# Antibody Fv mutations against Bacillaceae alpha-2-macroglobulin

Target (Bacillaceae alpha-2-macroglobulin, possibly a single domain; residues unprefixed): MEKIDNNTPNGAYLINTRSGSEYLIDISEGMKNLVRKNSKFKLRKDNEPIQIKEIVTLEIGKPAIFHIEPLGLGSQTTRITSEVIDITALEGNIL

Starting Fv (heavy chain H: and light chain L:, each numbered sequentially): VH: EVQLQESGPGLVKPSQSLSLTCTVTGYSSNNYVRINWLRQLPGNKLEWMGYISYKGKTLYNPSLKRRISITRDTSKNQFFLQLNSVTTEDTATYYCARDSEKSSIILEYWGQGTSVTVSS VL: DIQMTQTTSSLSASLGDRVTISCRASQDVGFLLNWYQQKPDGTVKLLIYYADVLASGVPSRFSGSGSGTDYSLTISNLDQDDIATYFCQQSFKYPWTFGGGTKLEIK

Co-folded model of the target and the binder:
Amino acid sequence: MEKIDNNTPNGAYLINTRSGSEYLIDISEGMKNLVRKNSKFKLRKDNEPIQIKEIVTLEIGKPAIFHIEPLGLGSQTTRITSEVIDITALEGNIL
Amino acid sequence: EVQLQESGPGLVKPSQSLSLTCTVTGYSSNNYVRINWLRQLPGNKLEWMGYISYKGKTLYNPSLKRRISITRDTSKNQFFLQLNSVTTEDTATYYCARDSEKSSIILEYWGQGTSVTVSS
Amino acid sequence: DIQMTQTTSSLSASLGDRVTISCRASQDVGFLLNWYQQKPDGTVKLLIYYADVLASGVPSRFSGSGSGTDYSLTISNLDQDDIATYFCQQSFKYPWTFGGGTKLEIK
Repeated sequence: MEKIDNNTPNGAYLINTRSGSEYLIDISEGMKNLVRKNSKFKLRKDNEPIQIKEIVTLEIGKPAIFHIEPLGLGSQTTRITSEVIDITALEGNIL
Repeated sequence: EVQLQESGPGLVKPSQSLSLTCTVTGYSSNNYVRINWLRQLPGNKLEWMGYISYKGKTLYNPSLKRRISITRDTSKNQFFLQLNSVTTEDTATYYCARDSEKSSIILEYWGQGTSVTVSS
Repeated sequence: DIQMTQTTSSLSASLGDRVTISCRASQDVGFLLNWYQQKPDGTVKLLIYYADVLASGVPSRFSGSGSGTDYSLTISNLDQDDIATYFCQQSFKYPWTFGGGTKLEIK
């Protein structure tokens, strides 16, 4: 699939980026989470679910941009990835 | 703490329907979760049977799709498994399990399991 | 359906040992591989999710590793409490499928 937006069905989605990071996006009613896996470079709360406040951009050929719950000082944190190269829907659920 | 408990008859005759109840109790930080039914057949064969979401949407294992129905009573926080036209091959321990508040693809909470024998 | 294979059906080890239980998927499941512990009384507990993340309350002597099609559960400082059957499970594609289990005994 090419992108994730407000019309994307509930479910789990695996995202691969050019730097080699993998992201699991879990979309459910009332809540969205991300989990980041990367063996080369560590970020805060790697391997732990982080609540997504907003998916600003998530499509193949662009960096993904998430507004997430605060990881430090401030009201929110923005996470920006390297270029998204693949988006895979993990389940045919909810259709 | 979330707790799940299966209940129902331990013995069912072939060609009849198997009916089980999962009762969910305890505190949860949110209720946007799914109740899954699973069974363990002889030989340690764990099989995912299906789920029902908090909005009542269902997904079933294709191997059981024609015989399975999962329903709920939200007023009692109870979830029901019905498996029709059972045979001795449906003899198993049956589990209900709930996903995590933070992930729909892990089974974080499990009931204790209930044994069901299908026999004449 | 994705077949999950645990080639070792039973394993015997001594207290304090380190053991490794293997799991292979018939196709790439990413990191969407979970491990469960089933005690002799039939109760089931999530141990590891997303290949290598410990579930809440699980001792750090449990660890998971692997990617793609090959995964492992490692138990260090084996304790009497670890007598159980261990199952891998993939969450990549419905229907979710489980390995055949590896029964751990302490000699």

All structures and binding changes described here are computational predictions, not experimental observations.

## CDR-H3 and CDR-L1

According to the prediction, H:p.Ser104Thr/H:p.Ile105Leu in trial 1 makes the binder no better or worse at holding the target. H:Thr104 keeps the serine's hydrogen bonds to target Asp26 and adds packing there, while H:Leu105 reaches Ala12 as well as Leu24. The extra contact brings no evident benefit, and the starting design remains the baseline.

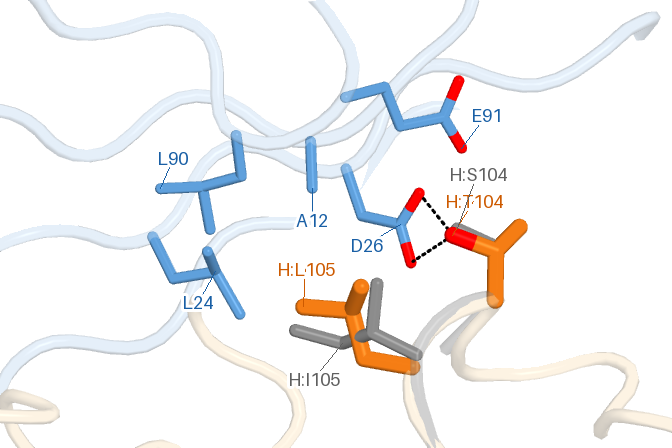
H:p.Ser104Thr/H:p.Ile105Leu near Ala12, Leu24 and Asp26, with old side chains gray, new ones orange and target residues blue. Only one of the repeated predictions is pictured each time, with dashes for its possible hydrogen bonds; only those that persist from model to model count as bonds in the text.

With H:p.Ile105Leu alone in trial 2, the target is predicted to be engaged worse than by the baseline. Isoleucine rests against Leu24, but the leucine variant cannot be placed reliably, so contacts offer no explanation. The mutation is dropped.

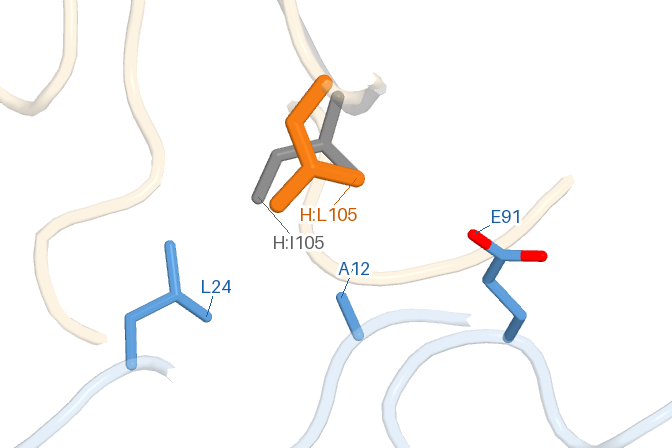
H:p.Ile105Leu near Ala12, Leu24 and Glu91.

In trial 3, H:p.Leu59Ile/L:p.Phe31Leu weakens predicted binding and is discarded. H:Leu59 has no stable contact, whereas L:Phe31 covers Leu14, Glu22, Leu24 and Lys37. Losing that broad ring is a plausible cause, although the mutations are not separated and the new pose is uncertain.

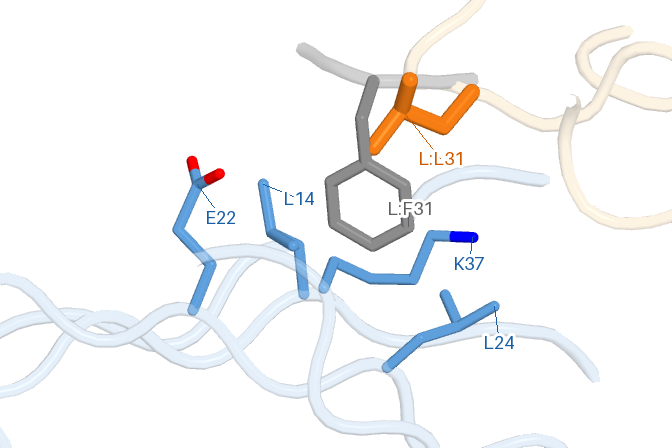
L:p.Phe31Leu near Leu14, Glu22, Leu24 and Lys37.

According to the prediction, L:p.Gly30Ser in trial 4 improves the hold on the target. Glycine makes no lasting contact, while the serine hydrogen-bonds to Glu22, plausibly because its hydroxyl suits the carboxylate. H:Tyr54 also gains a hydrogen bond to Asn10. This variant becomes the baseline.

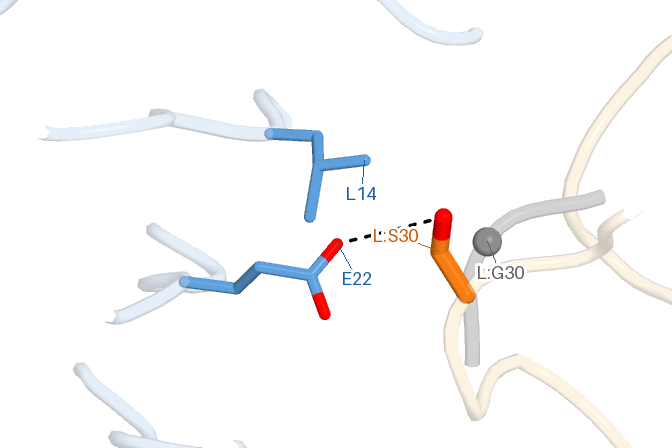
L:p.Gly30Ser near Leu14 and Glu22.

## The target's acidic residues and strand face

With H:p.Arg34Glu/H:p.Ser104Asp in trial 5, predicted engagement is far worse than the baseline's. H:Arg34 forms a salt bridge with Glu91, and H:Ser104 hydrogen-bonds to Asp26. Each mutation would bring an acid toward an acid, suggesting repulsion, but no dependable pose emerges. Neither is kept.

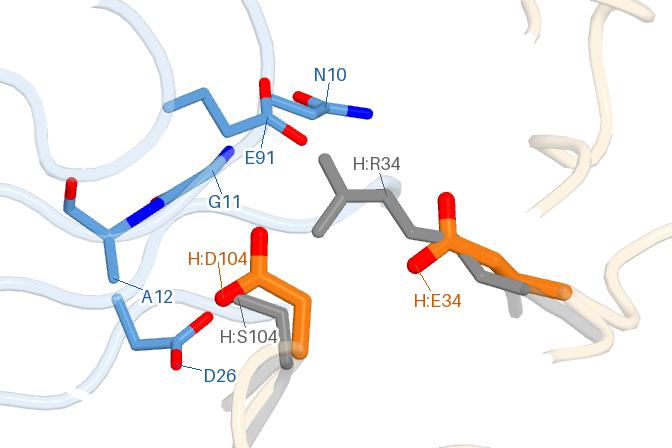
H:p.Arg34Glu/H:p.Ser104Asp, superposed on the baseline pose, near Asp26 and Glu91.

In trial 6, L:p.Tyr50Trp/L:p.Lys93Gln leaves predicted binding about the same. L:Trp50 preserves the tyrosine's packing on Leu24 and Val35 and its backbone hydrogen bond to Lys37, and extends to Pro49. Neither residue at L:93 makes steady contact. The larger ring appears tolerated, but the baseline stands.

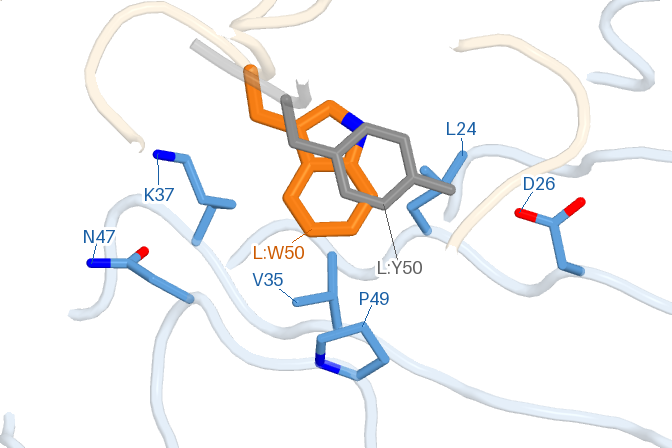
L:p.Tyr50Trp near Leu24, Val35, Lys37 and Pro49.

According to the prediction, H:p.Ile105Leu/L:p.Tyr94Arg in trial 7 makes the binder better at holding the target, and both are carried forward. H:Leu105 adds Asn93 to its contacts with Ala12 and Leu24. L:Arg94 trades the tyrosine's packing on Leu90 and Glu91 for contact with Gly92, including a hydrogen bond to its backbone. The H:Arg34–Glu91 salt bridge and H:Tyr54–Asn10 bond disappear. Since leucine alone does worse in trial 2, the gain may depend on the arginine or the altered surroundings.

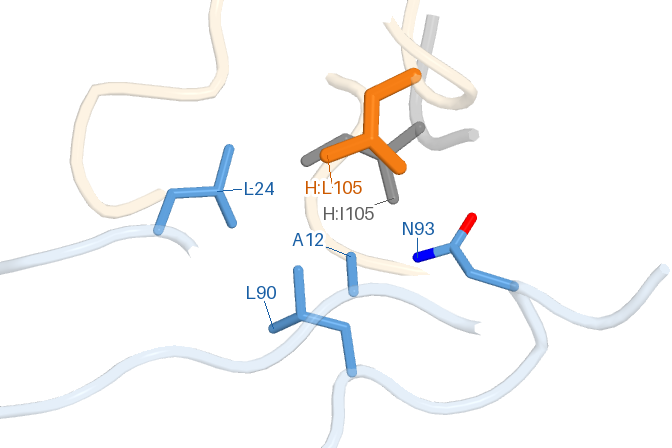
H:p.Ile105Leu near Ala12, Leu24, Leu90 and Asn93.

With H:p.Ser104Thr/L:p.Val53Thr in trial 8, the modelled target is engaged better than by the baseline, and both are retained. H:Thr104 keeps the Asp26 hydrogen bonds and packs against Asp26 and Ile94. Where valine only grazes the target, the similarly sized L:Thr53 hydrogen-bonds to Lys37 and the Asn47 backbone. Its hydroxyl may suit this polar edge, although neither mutation is tested alone.

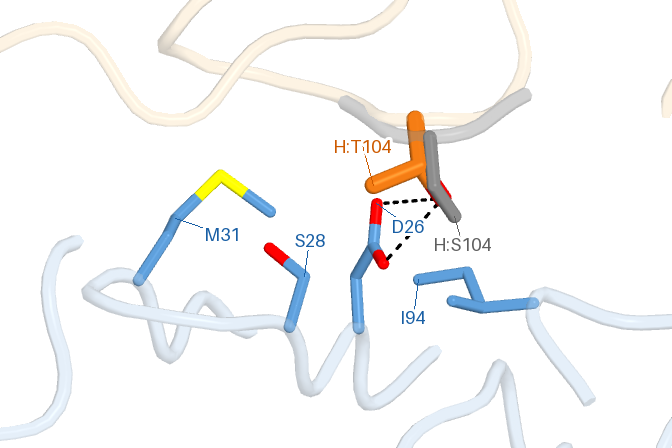
H:p.Ser104Thr near Asp26, Ser28, Met31 and Ile94.

In trial 9, H:p.Ser103Gln/L:p.Phe31Arg makes predicted binding much weaker and is set aside. H:Gln103 reaches Val35 and Pro49, where serine has only marginal contacts. L:Arg31, however, gives up the ring's packing and merely brushes Glu22 and Asn38, and neighboring L:Leu32 loses Leu24. A flexible, charged side chain probably covers this leucine patch poorly.

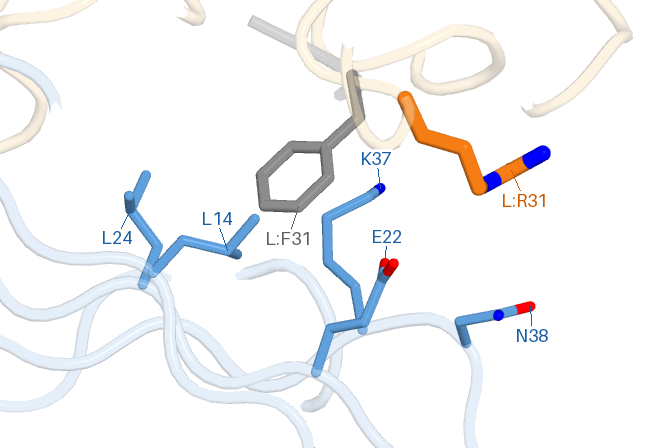
L:p.Phe31Arg near Leu14, Glu22, Leu24, Lys37 and Asn38.

## The target's C-terminal loop and the light-chain loops

According to the prediction, H:p.Tyr51Gln/L:p.Ser30Asn in trial 10 leaves the hold on the target essentially unchanged. H:Gln51 meets Leu95, where tyrosine skims Asn93 and Ile94. L:Asn30 leans on Leu14, which the serine, no longer bonded to Glu22, scarcely reaches. These peripheral positions seem permissive, and neither mutation is adopted.

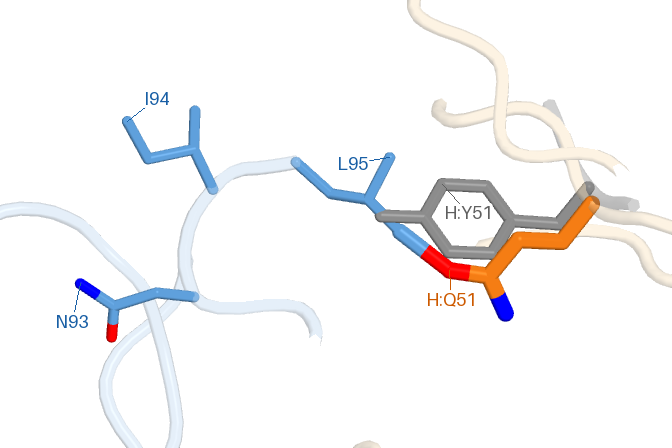
H:p.Tyr51Gln near Asn93, Ile94 and Leu95.

With H:p.Leu59Arg in trial 11, predicted engagement falls below the baseline's, so leucine stays. Both side chains only graze Gly92, and arginine also brushes Ile94. It finds no acidic partner, but such faint contacts do not explain the loss.

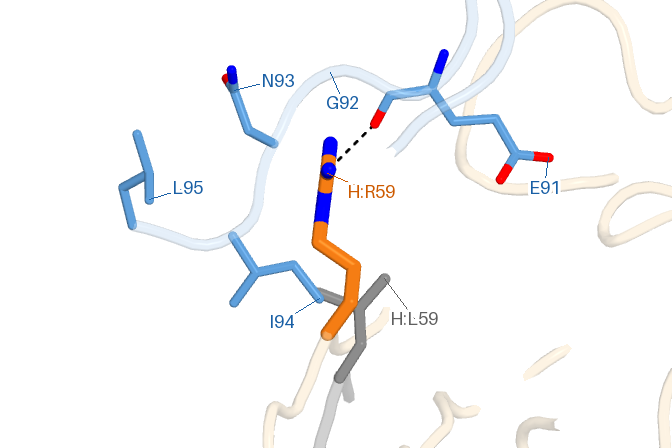
H:p.Leu59Arg near Glu91, Gly92, Ile94 and Leu95.

In trial 12, L:p.Thr53Glu/L:p.Arg94Trp greatly weakens predicted binding and is not kept. The mutations replace the threonine bonded to Lys37 and Asn47 and the arginine lying against Gly92. Glutamate might be repelled by nearby Asp46 and Glu48, or tryptophan might crowd the loop, but the pose is too uncertain to tell.

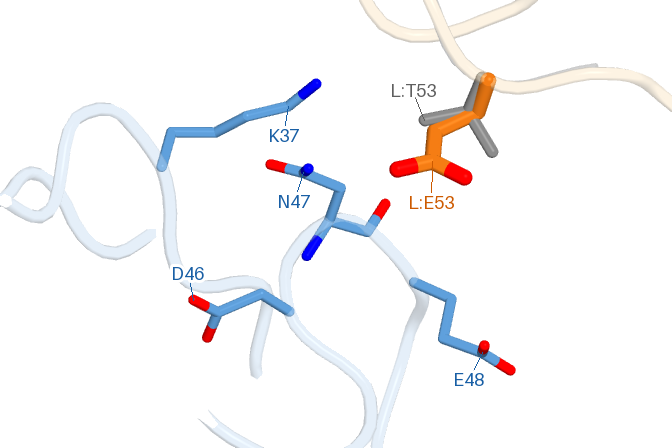
L:p.Thr53Glu near Lys37, Asp46, Asn47 and Glu48.

According to the prediction, L:p.Phe31Trp/L:p.Phe92Tyr in trial 13 strengthens the hold on the target, giving a new baseline. L:Trp31 retains the phenylalanine's contacts, extends to Val35 and hydrogen-bonds to Glu22. L:Tyr92 stays on Leu90 but loses Leu14 in this model. An indole offers both a broad face and an NH donor, making it the likelier contributor, though it is not isolated.

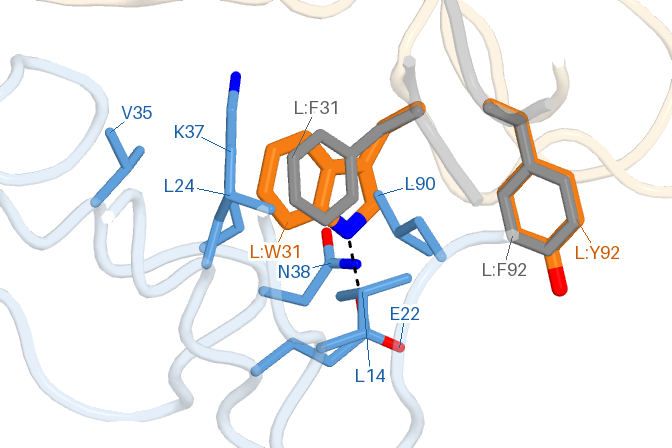
L:p.Phe31Trp/L:p.Phe92Tyr near Leu14, Glu22, Leu24, Val35, Lys37 and Leu90.

## Around target Glu29 and the leucine patch

With H:p.Tyr54Ala/H:p.Asp99Ala in trial 14, the target is predicted to be engaged better than by the baseline, and both are carried forward. H:Tyr54 by now lacks stable contact, whereas alanine sits against Glu29. H:99 makes no steady contact before or after. H:Arg34 gains hydrogen bonds to Ser28 and the Glu29 backbone, and H:Ser103 bonds to Asp26. Less bulk may permit a closer approach, and removing a negative charge may suit this acidic surface.

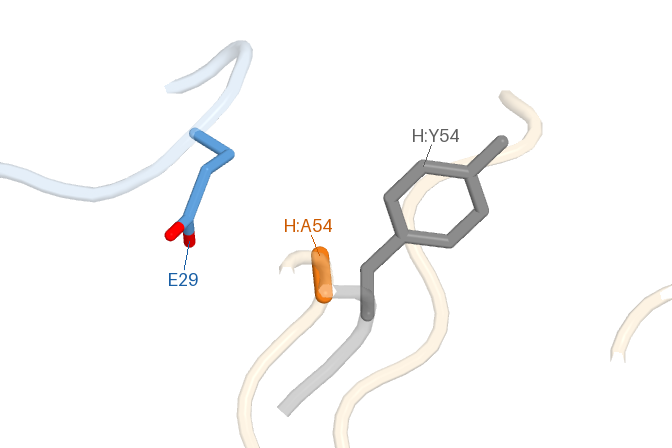
H:p.Tyr54Ala near Glu29.

In trial 15, H:p.Lys55Asn weakens predicted binding, so lysine stays. Asparagine replaces the lysine's packing on Glu29 with a backbone hydrogen bond. H:Tyr32 loses Glu29, and H:Arg34 leaves Ser28 and Glu29, joining L:Arg94 in salt bridges to Glu91. These do not compensate, suggesting that a long, positive side chain helps seat the Glu29 loop.

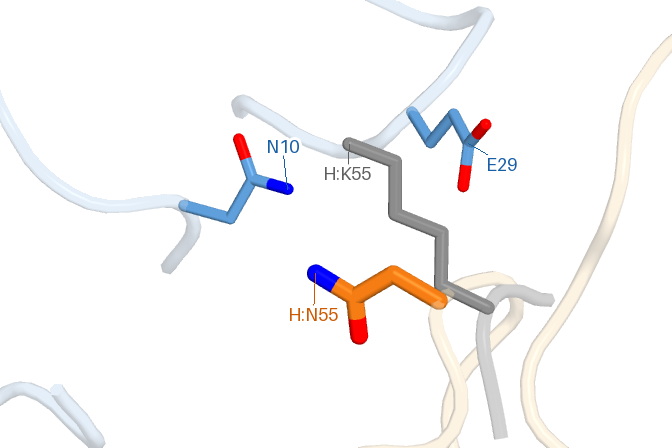
H:p.Lys55Asn near Asn10 and Glu29.

According to the prediction, H:p.Ser53Asn/L:p.Trp31Leu in trial 16 makes the binder far worse at holding the target, and it is discarded. H:Asn53 hydrogen-bonds to Glu29, which serine hardly reaches, and H:Arg34 gains a salt bridge there. L:Leu31 keeps only Lys37 from the tryptophan's footprint. As in trials 3 and 9, losing the ring probably drives the decline.

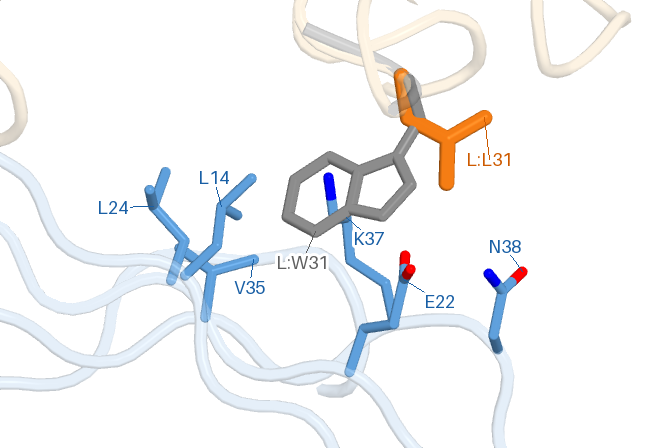
L:p.Trp31Leu near Leu14, Glu22, Leu24, Val35 and Lys37.

With H:p.Tyr32Gln/H:p.Ser103Val in trial 17, predicted engagement is worse than the baseline's, and neither is kept. H:Gln32 retains Glu29 but loses Gly30, while H:Val103 exchanges the Asp26 hydrogen bond for contact with Pro49. H:Arg34 and H:Ala54 lose their contacts with this loop. Either mutation could unsettle the fit, despite a new H:Lys55–Glu29 salt bridge.

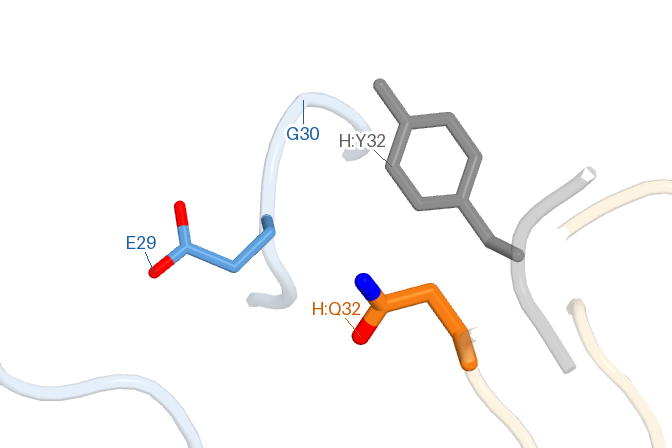
H:p.Tyr32Gln near Glu29 and Gly30.

## What the target asks of a binder

The best design is the trial 14 variant, with a confidently modelled interface and predicted binding far better than the start's. It carries H:p.Tyr54Ala/H:p.Asp99Ala/H:p.Ser104Thr/H:p.Ile105Leu and L:p.Gly30Ser/L:p.Phe31Trp/L:p.Val53Thr/L:p.Phe92Tyr/L:p.Tyr94Arg.

Its sequence: VH: EVQLQESGPGLVKPSQSLSLTCTVTGYSSNNYVRINWLRQLPGNKLEWMGYISAKGKTLYNPSLKRRISITRDTSKNQFFLQLNSVTTEDTATYYCARASEKSTLILEYWGQGTSVTVSS VL: DIQMTQTTSSLSASLGDRVTISCRASQDVSWLLNWYQQKPDGTVKLLIYYADTLASGVPSRFSGSGSGTDYSLTISNLDQDDIATYFCQQSYKRPWTFGGGTKLEIK

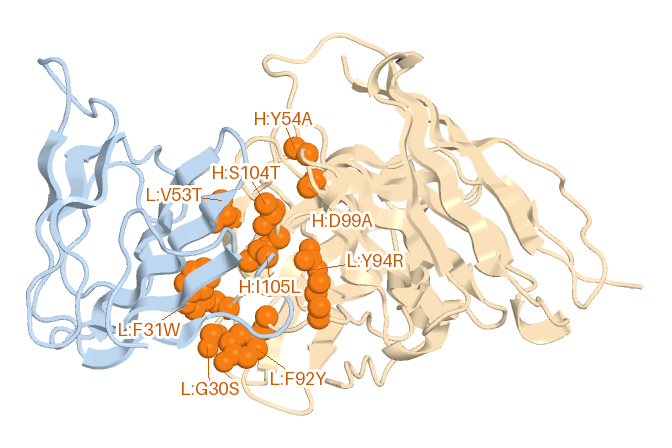
The whole final complex, with the target pale blue, the binder pale orange and side chains that differ from the start as orange spheres.

The predictions favor broad nonpolar coverage of target Leu14, Leu24, Val35 and Leu90. This comes from a large aromatic at L:31, ideally able to donate a hydrogen bond to Glu22, supported by rings at L:50 and L:92 and aliphatic side chains at L:32 and H:105.

Around that patch, they favor small hydroxyl residues: H:Ser103 and H:Thr104 at Asp26, L:Thr53 near Asn47, and L:Ser30 near Glu22. The Glu29 loop is best met by H:Tyr32, basic H:Arg34 and H:Lys55, and a small H:Ala54. L:Lys93 and L:Arg94 engage the Glu91 loop, while L:Asp52 pairs with Lys37.

The predictions disfavor losing the L:31 ring, placing acids opposite the target's acids, asparagine at H:55 and arginine at H:59. Many of these preferences rest on paired mutations and remain inferences, and added contacts alone do not ensure stronger predicted binding.